Scientist: A leucine sits on a largely charged helical face of the target, with the binder's phenylalanines gathered around it. The target is a transposase IS110-like N-terminal domain-containing protein from Thermodesulfobacteriota, and the binder is a 70-residue minibinder.

The target sequence is: MKCHLANHTIGVDLGDKQNVVCVLDWNGDIATTFKVTNTKTAMRKRFAAYSGAFVAIEAGTHSAWISRLLKELGCAVVVGNPRKLRCIWQEPIKTDFRDAEMLARVAKMDPKLLRPIEHRSADAQARLAILQARDALVKSRTSLINHVRGTVKCAGERLPKCSAASFHKKAPEHIPSELKAALLPLIEQIANFTEGIKKYEHEVMIVITQN

The starting binder is: SEEEEEEKFEKEVYKVAEDYLKKKKKRKEDDDDLDDDKEEAFNKLTDLMFKYGLDPGSEAFNKAMKILKQ

Predicted complex (target, then binder):
Amino acid sequence: MKCHLANHTIGVDLGDKQNVVCVLDWNGDIATTFKVTNTKTAMRKRFAAYSGAFVAIEAGTHSAWISRLLKELGCAVVVGNPRKLRCIWQEPIKTDFRDAEMLARVAKMDPKLLRPIEHRSADAQARLAILQARDALVKSRTSLINHVRGTVKCAGERLPKCSAASFHKKAPEHIPSELKAALLPLIEQIANFTEGIKKYEHEVMIVITQN
Amino acid sequence: SEEEEEEKFEKEVYKVAEDYLKKKKKRKEDDDDLDDDKEEAFNKLTDLMFKYGLDPGSEAFNKAMKILKQ
């Protein structure tokens, strides 16, 4: 059993490609600072020695998978939103590690000041990914429909009103003949998006029905 | 506050479900407009979930989704 790092408090400032880390010892002194590549492999390797440490990270794009990884390595993790504290936290000398140190110090003093959130389980995250993919298809279909309607309007015609879900069925018979080569392939993609949207809806309904 | 936001989310979710049920009463079971109403309600519910940053497994969200299944 290794406990020599158990009283350490760590702040991690998350970046897209690189994370910035500040480690406080049990006295609150900076034991070390470092940067680590923002990948599962690099993070696992670098944090393997910190089992038992208390880690604070800011909520964001990467915080859910990083939180799970750190917990697997034996760390206690708080995920928070330090936005209001950033307005109060003033440093006379800017360093690369300022935000990481702030996270660590606040977490050591009182983690509730970070306004902690709970990250989703892996299963909940997978369900969220399905809903986000559906949302992407819905938005893309709307963009394509708007393009088709705009093109017809610029030619002096107007397509009849219909729902987005029925557009692929009702629009083709009203496309001016001179625009069919430009627009019918787009309408076929709109149909494919509508089918994909319904598949995602079906998958979500299955999960909810099964508890 | 978080409690105020959660209460507001639940109110908006129930309103979406109520609006859908009103539309369902006015339609035949095989009506294409009913399928459009379901998609619209689904979009509104997912937009609310994203807006409030809530778990798709929340009780209010799941309850509203079950109403859409009917």

How do they meet?

Colleague: Every structure and outcome here is computed, and none is measured. That leucine is the target's L131, touched by binder residues F42, M49, F50 and F61. The binder's second helix runs past the target's R134, D135 and R141, a loop lies near L128, and the third helix covers M205 and I208. Substitutions always refer to the binder, and contacts numbered above 100 belong to the target.

Scientist: The first step pairs E39→Y in the second helix with F61→I in the third. What happens?

Colleague: It is a predicted loss, and the variant has no reliable placement. E39 forms a salt bridge with the target's R141, which neutral tyrosine cannot replace, while F61 rests on L131. Either substitution could be responsible, and the starting design remains the current lead.

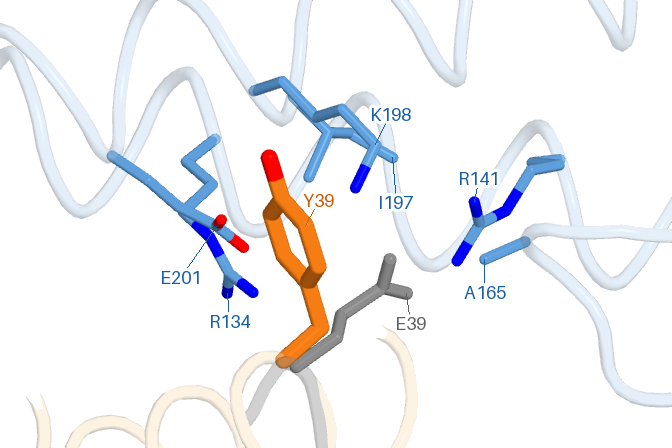
E39→Y, laid onto the earlier pose near the target's R134, R141 and E201, with the old side chain gray, the new one orange and target residues blue. Only one of the repeated predictions is pictured each time, with dashes for its possible hydrogen bonds; the text goes by what most predictions agree on, which may be fewer bonds.

Scientist: What about D55→E in the loop?

Colleague: That is predicted to be neutral. D55 only grazes R120, A124 and R127. The longer glutamate settles against A124, apparently too small an addition to matter, and is not kept.

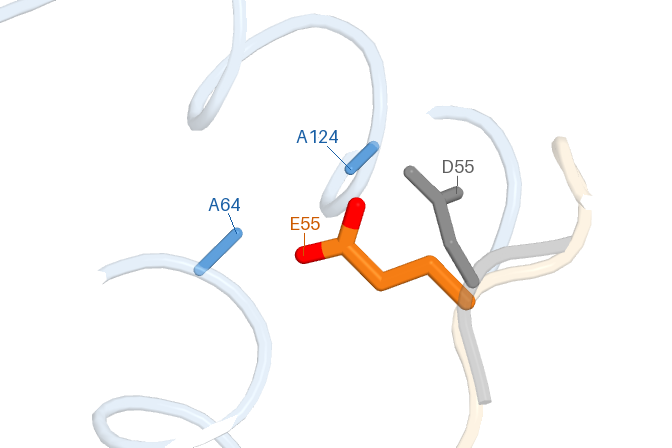
D55→E near the target's A64 and A124, with the old binder laid onto the new pose.

Scientist: And D47→L with K66→R?

Colleague: The modelled interaction stays about the same. Leucine removes a negative charge beside the target's acidic D135 but hardly reaches it. At 66, lysine's packing against I208 gives way to a hydrogen bond from arginine to that residue's backbone. Neither is retained.

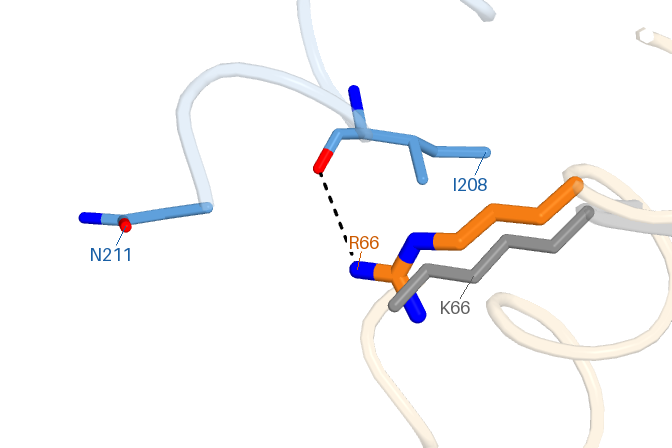
K66→R beside the target's I208 and N211.

Scientist: How does F42→L with K69→R fare?

Colleague: The calculation shows no real preference, so the current lead stands. F42 spans L131, R134, E201, V204 and M205, whereas the smaller leucine keeps only R134 and E201. R69 still hydrogen-bonds to T209, but leaves M205. The contacts don't explain why this thinner packing costs so little.

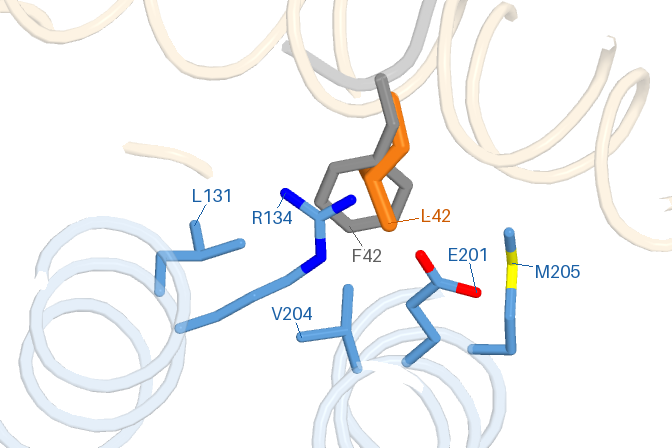
F42→L among the target's L131, R134, E201, V204 and M205.

Scientist: Suppose the second helix takes D47→R and F50→I.

Colleague: The modelled interaction gets stronger, and both enter the current lead. R47 lies against D135 and forms a salt bridge where two acids had faced each other. I50 covers less than phenylalanine but holds L131 and Q132. Elsewhere, binder D32 pairs with K170, N43 meets V138 and T46 meets L131, while F42 leaves L131. The charge reversal is a plausible cause, though this step cannot separate the substitutions.

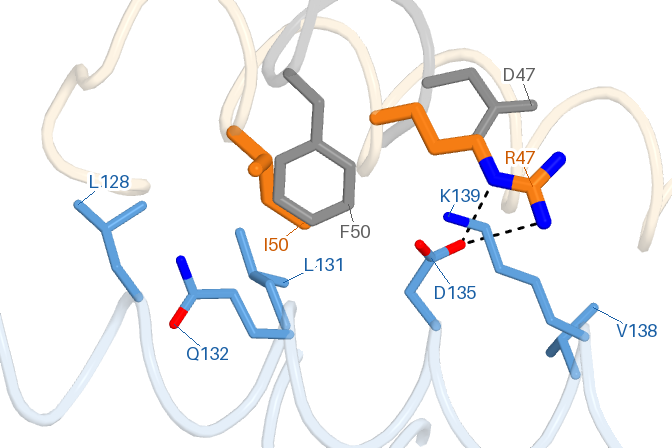
F50→I and D47→R near the target's L131, Q132 and D135.

Scientist: What does G57→E do in the loop?

Colleague: It is expected to make little difference and is dropped. Glycine just brushes N211, and glutamate just brushes R127. Despite their opposite charges, E57 and R127 form no salt bridge.

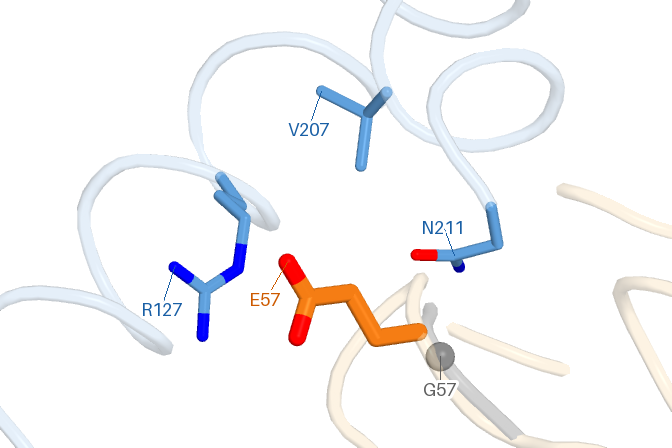
G57→E near the target's R127, V207 and N211.

Scientist: Now N43→L in the second helix, with G53→L in the loop?

Colleague: That brings a large predicted loss, with no dependable pose, and the current lead stays. N43 hydrogen-bonds to R134, which a leucine side chain cannot do. G53 bonds to R120 through its backbone, and leucine might disallow a loop shape that glycine permits. How the blame divides is unknown.

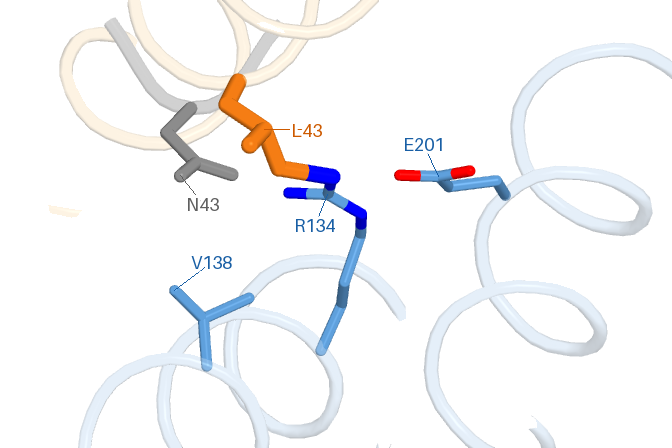
N43→L beside the target's R134, V138 and E201.

Scientist: How about F42→W with the loop substitution L54→A?

Colleague: The pair is favored by the calculation and joins the current lead. Tryptophan keeps R134, E201 and V204 and extends to M205, which F42 no longer reaches in the preceding lead. A broad ring suits the hydrocarbon portions of these side chains, even the charged ones. Position 54 only skims L128 either way, so tryptophan seems the likelier contributor, but it is not isolated.

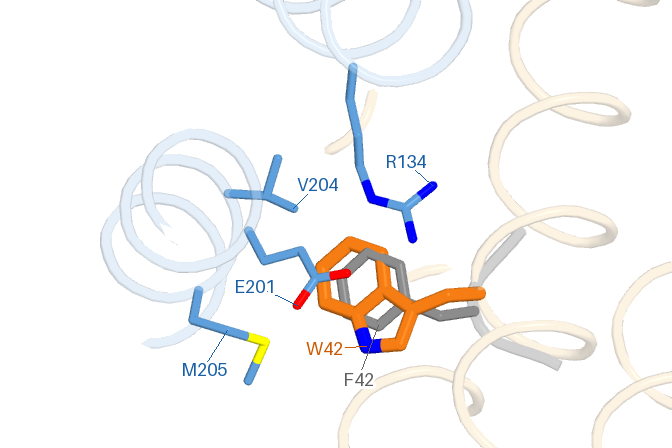
F42→W against the target's R134, E201, V204 and M205.

Scientist: What comes of D35→E and M49→Q, both in the second helix?

Colleague: There is no clear predicted change, and neither is kept. Glutamate reaches S163 and A165, where aspartate scarcely meets S163. Glutamine leans on L131 as methionine does, presumably through the nonpolar stem of its side chain.

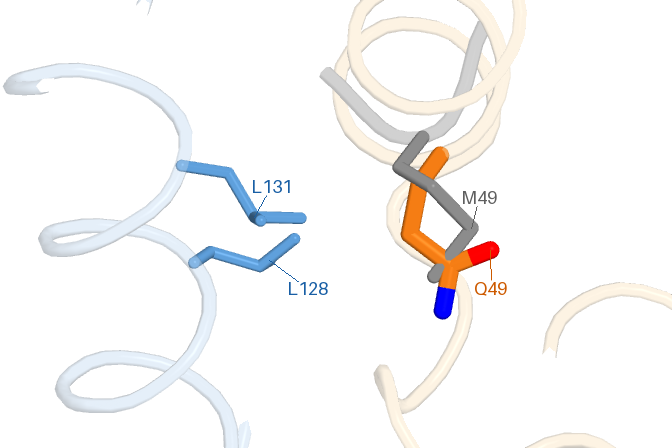
M49→Q near the target's L128 and L131.

Scientist: And if M49→Q comes with K38→R in the same helix?

Colleague: That combination is predicted to be neutral and is left out. Neither residue at 38 makes lasting contact with the target. Q49 again rests on L131, suggesting that this spot tolerates a polar tip on a side chain of similar length.

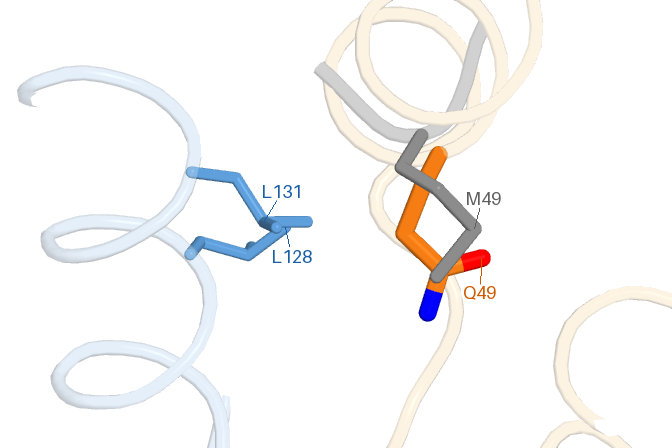
M49→Q beside the target's L128 and L131.

Scientist: What is the outcome for D36→I with I50→K?

Colleague: The modelled interaction gets much weaker, so the current lead holds. I36 still touches S163 but lacks aspartate's hydrogen bond to the A164 backbone. K50 abandons L131 and Q132 for a salt bridge with D135, close to the positive K139, while R47 loses its own bridge to D135. Lysine may be displacing arginine at the cost of packing, although the substitution at 36 could also matter.

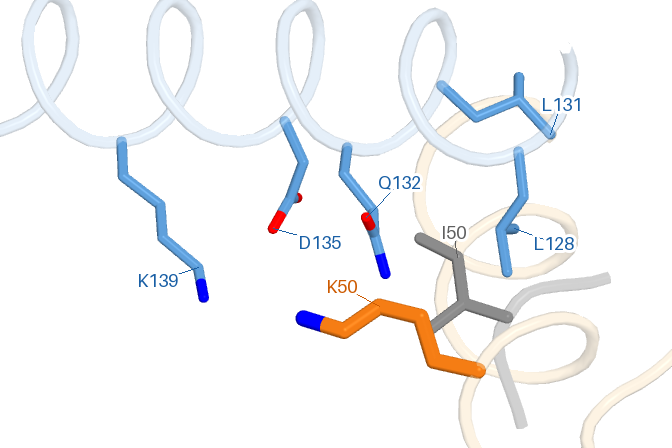
I50→K near the target's L131, Q132, D135 and K139.

Scientist: What does E39→Y do alone?

Colleague: It is strongly disfavored by the calculation, and E39 stays. The variant again has no trustworthy pose, this time without any substitution at 61. I infer that the salt bridge with R141 helps anchor the binder, though tyrosine's bulk may also fit poorly.

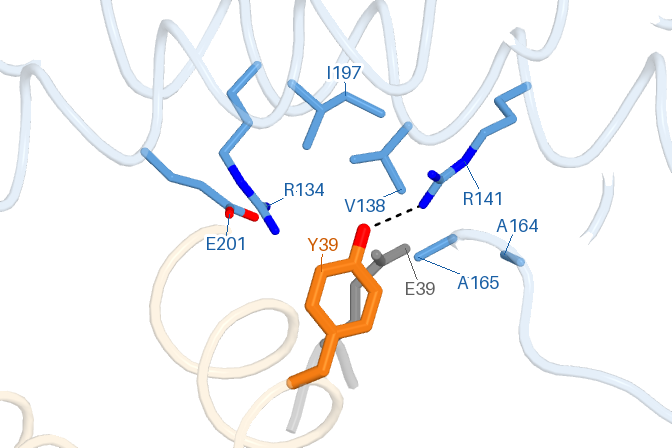
E39→Y near the target's R134, R141 and E201.

Scientist: And D35→A together with D55→E?

Colleague: The prediction is essentially level, so neither carries forward. Alanine gives up only a faint touch on S163. In the current lead, D55 already meets A124 and forms a salt bridge with R127. Glutamate preserves both and adds packing against R127, so either acid appears to serve.

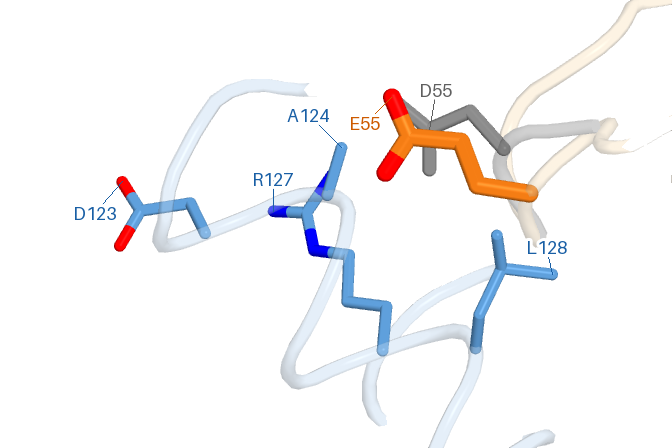
D55→E near the target's A124, R127 and L128.

Scientist: What if R47→D restores the starting residue?

Colleague: That is expected to hurt, and arginine stays. The salt bridge with D135 becomes a meeting of like charges, and W42 slips off M205 and I50 off L131. Because this substitution comes alone, it shows that the calculation prefers arginine to aspartate here.

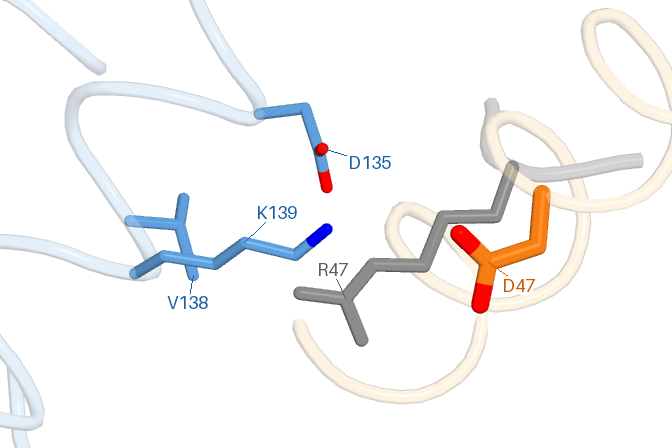
R47→D beside the target's D135, V138 and K139.

Scientist: And an uncharged residue there, R47→T?

Colleague: It is predicted to be deleterious and is not adopted. Threonine makes no persistent target contact, and the same W42 and I50 packing disappears. With no repulsion involved, the loss suggests that arginine contributes an attraction of its own. That fits the earlier step containing leucine at 47, which brings no predicted gain over aspartate.

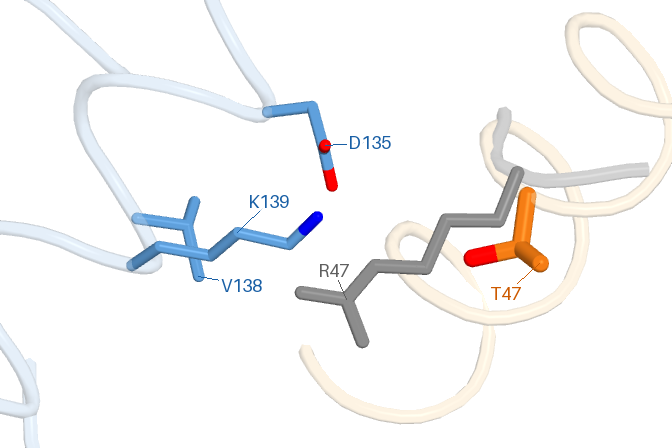
R47→T near the target's D135, V138 and K139.

Scientist: Where does D35→S leave things?

Colleague: The modelled interaction is about unchanged, as is the current lead. Serine only glances off S163 and A165. Glutamate and alanine also appear here in neutral steps, so position 35 looks peripheral.

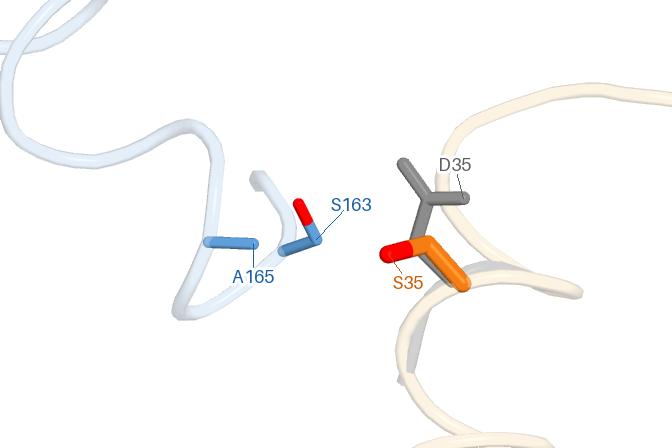
D35→S near the target's S163 and A165.

Scientist: How do D32→V and R47→N do together?

Colleague: They give a predicted loss, and both are discarded. D32, in the second helix, hydrogen-bonds to S166 and the S163 backbone and pairs with K170. Valine can do none of that. N47 lets go of D135, and W42 and I50 lose packing as before. Since replacing R47 alone is already disfavored, the cost of valine is uncertain.

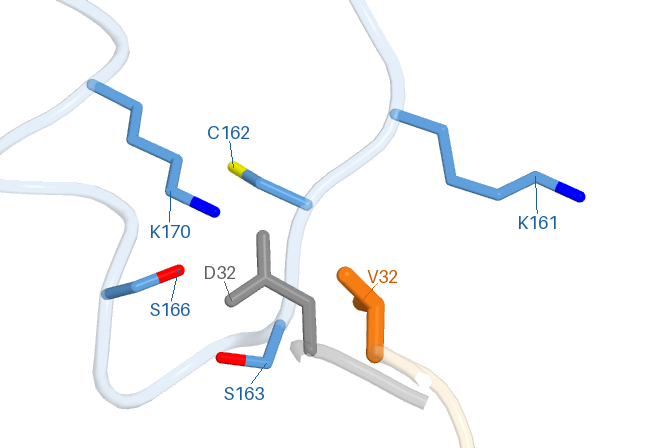
D32→V near the target's S163, S166 and K170.

Scientist: What about G57→R in the loop?

Colleague: It is predicted to be beneficial and becomes the current lead. Where glycine makes only fleeting contact, arginine lies along R127 and N211 and hydrogen-bonds to the V207 backbone. That puts it near R127's positive charge, but the packing and hydrogen bond seem to outweigh any repulsion. Glutamate makes neither interaction, so reach and hydrogen-bond donation may count for more here than opposite charge.

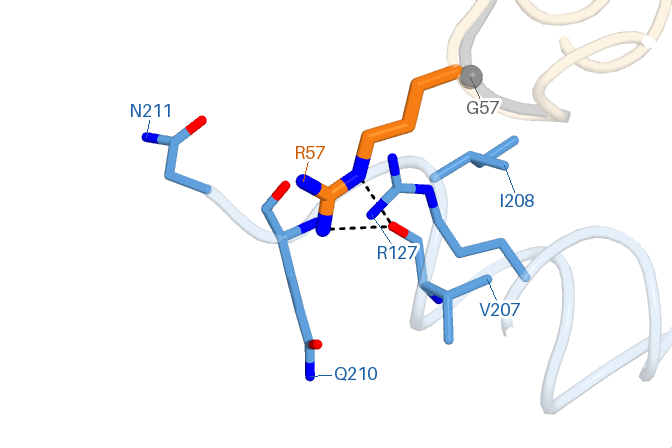
G57→R among the target's R127, V207 and N211.

Scientist: Which design comes out best overall?

Colleague: That one, carrying F42→W, D47→R, F50→I, L54→A and G57→R. Its interface is confidently modelled, and its predicted interaction is far stronger than the starting design's.

Its sequence is: SEEEEEEKFEKEVYKVAEDYLKKKKKRKEDDDDLDDDKEEAWNKLTRLMIKYGADPRSEAFNKAMKILKQ

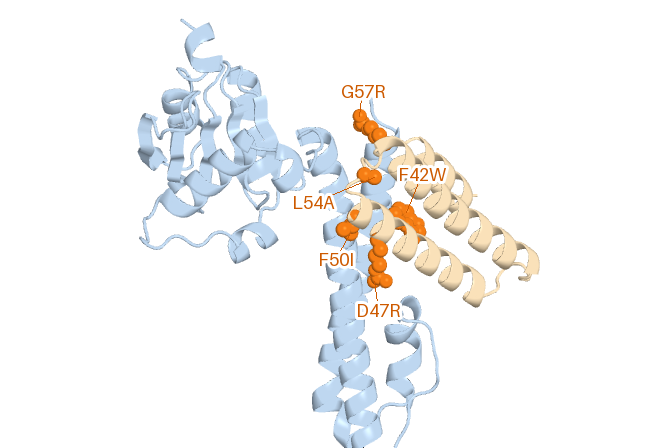
The final complex, with the target pale blue, the binder pale orange and side chains that differ from the start as orange spheres.

Scientist: So what does this target want from a binder?

Colleague: The predictions favor complementary charges along the second helix: glutamate at 39 for the target's R141 and arginine at 47 for D135. Single substitutions support both, as they do arginine at 57, which reaches the V207 backbone.

They also favor nonpolar coverage, with tryptophan at 42 over V204 and M205 and isoleucine at 50 beside Q132, though each arrives with a partner substitution. Binder T46, M49 and F61 cover L131, and M65 covers M205 and I208. Polar contacts worth preserving come from D36 to S163, N43 to R134, the G53 backbone to R120, and an acid at 55 to R127. Positions 35 and 38 look tolerant, and 49 accepts glutamine.

The calculation disfavors tyrosine at 39 and aspartate or threonine in place of R47. It also argues against isoleucine at 36 with lysine at 50, and leucines at both 43 and 53, without showing which member of each pair is responsible.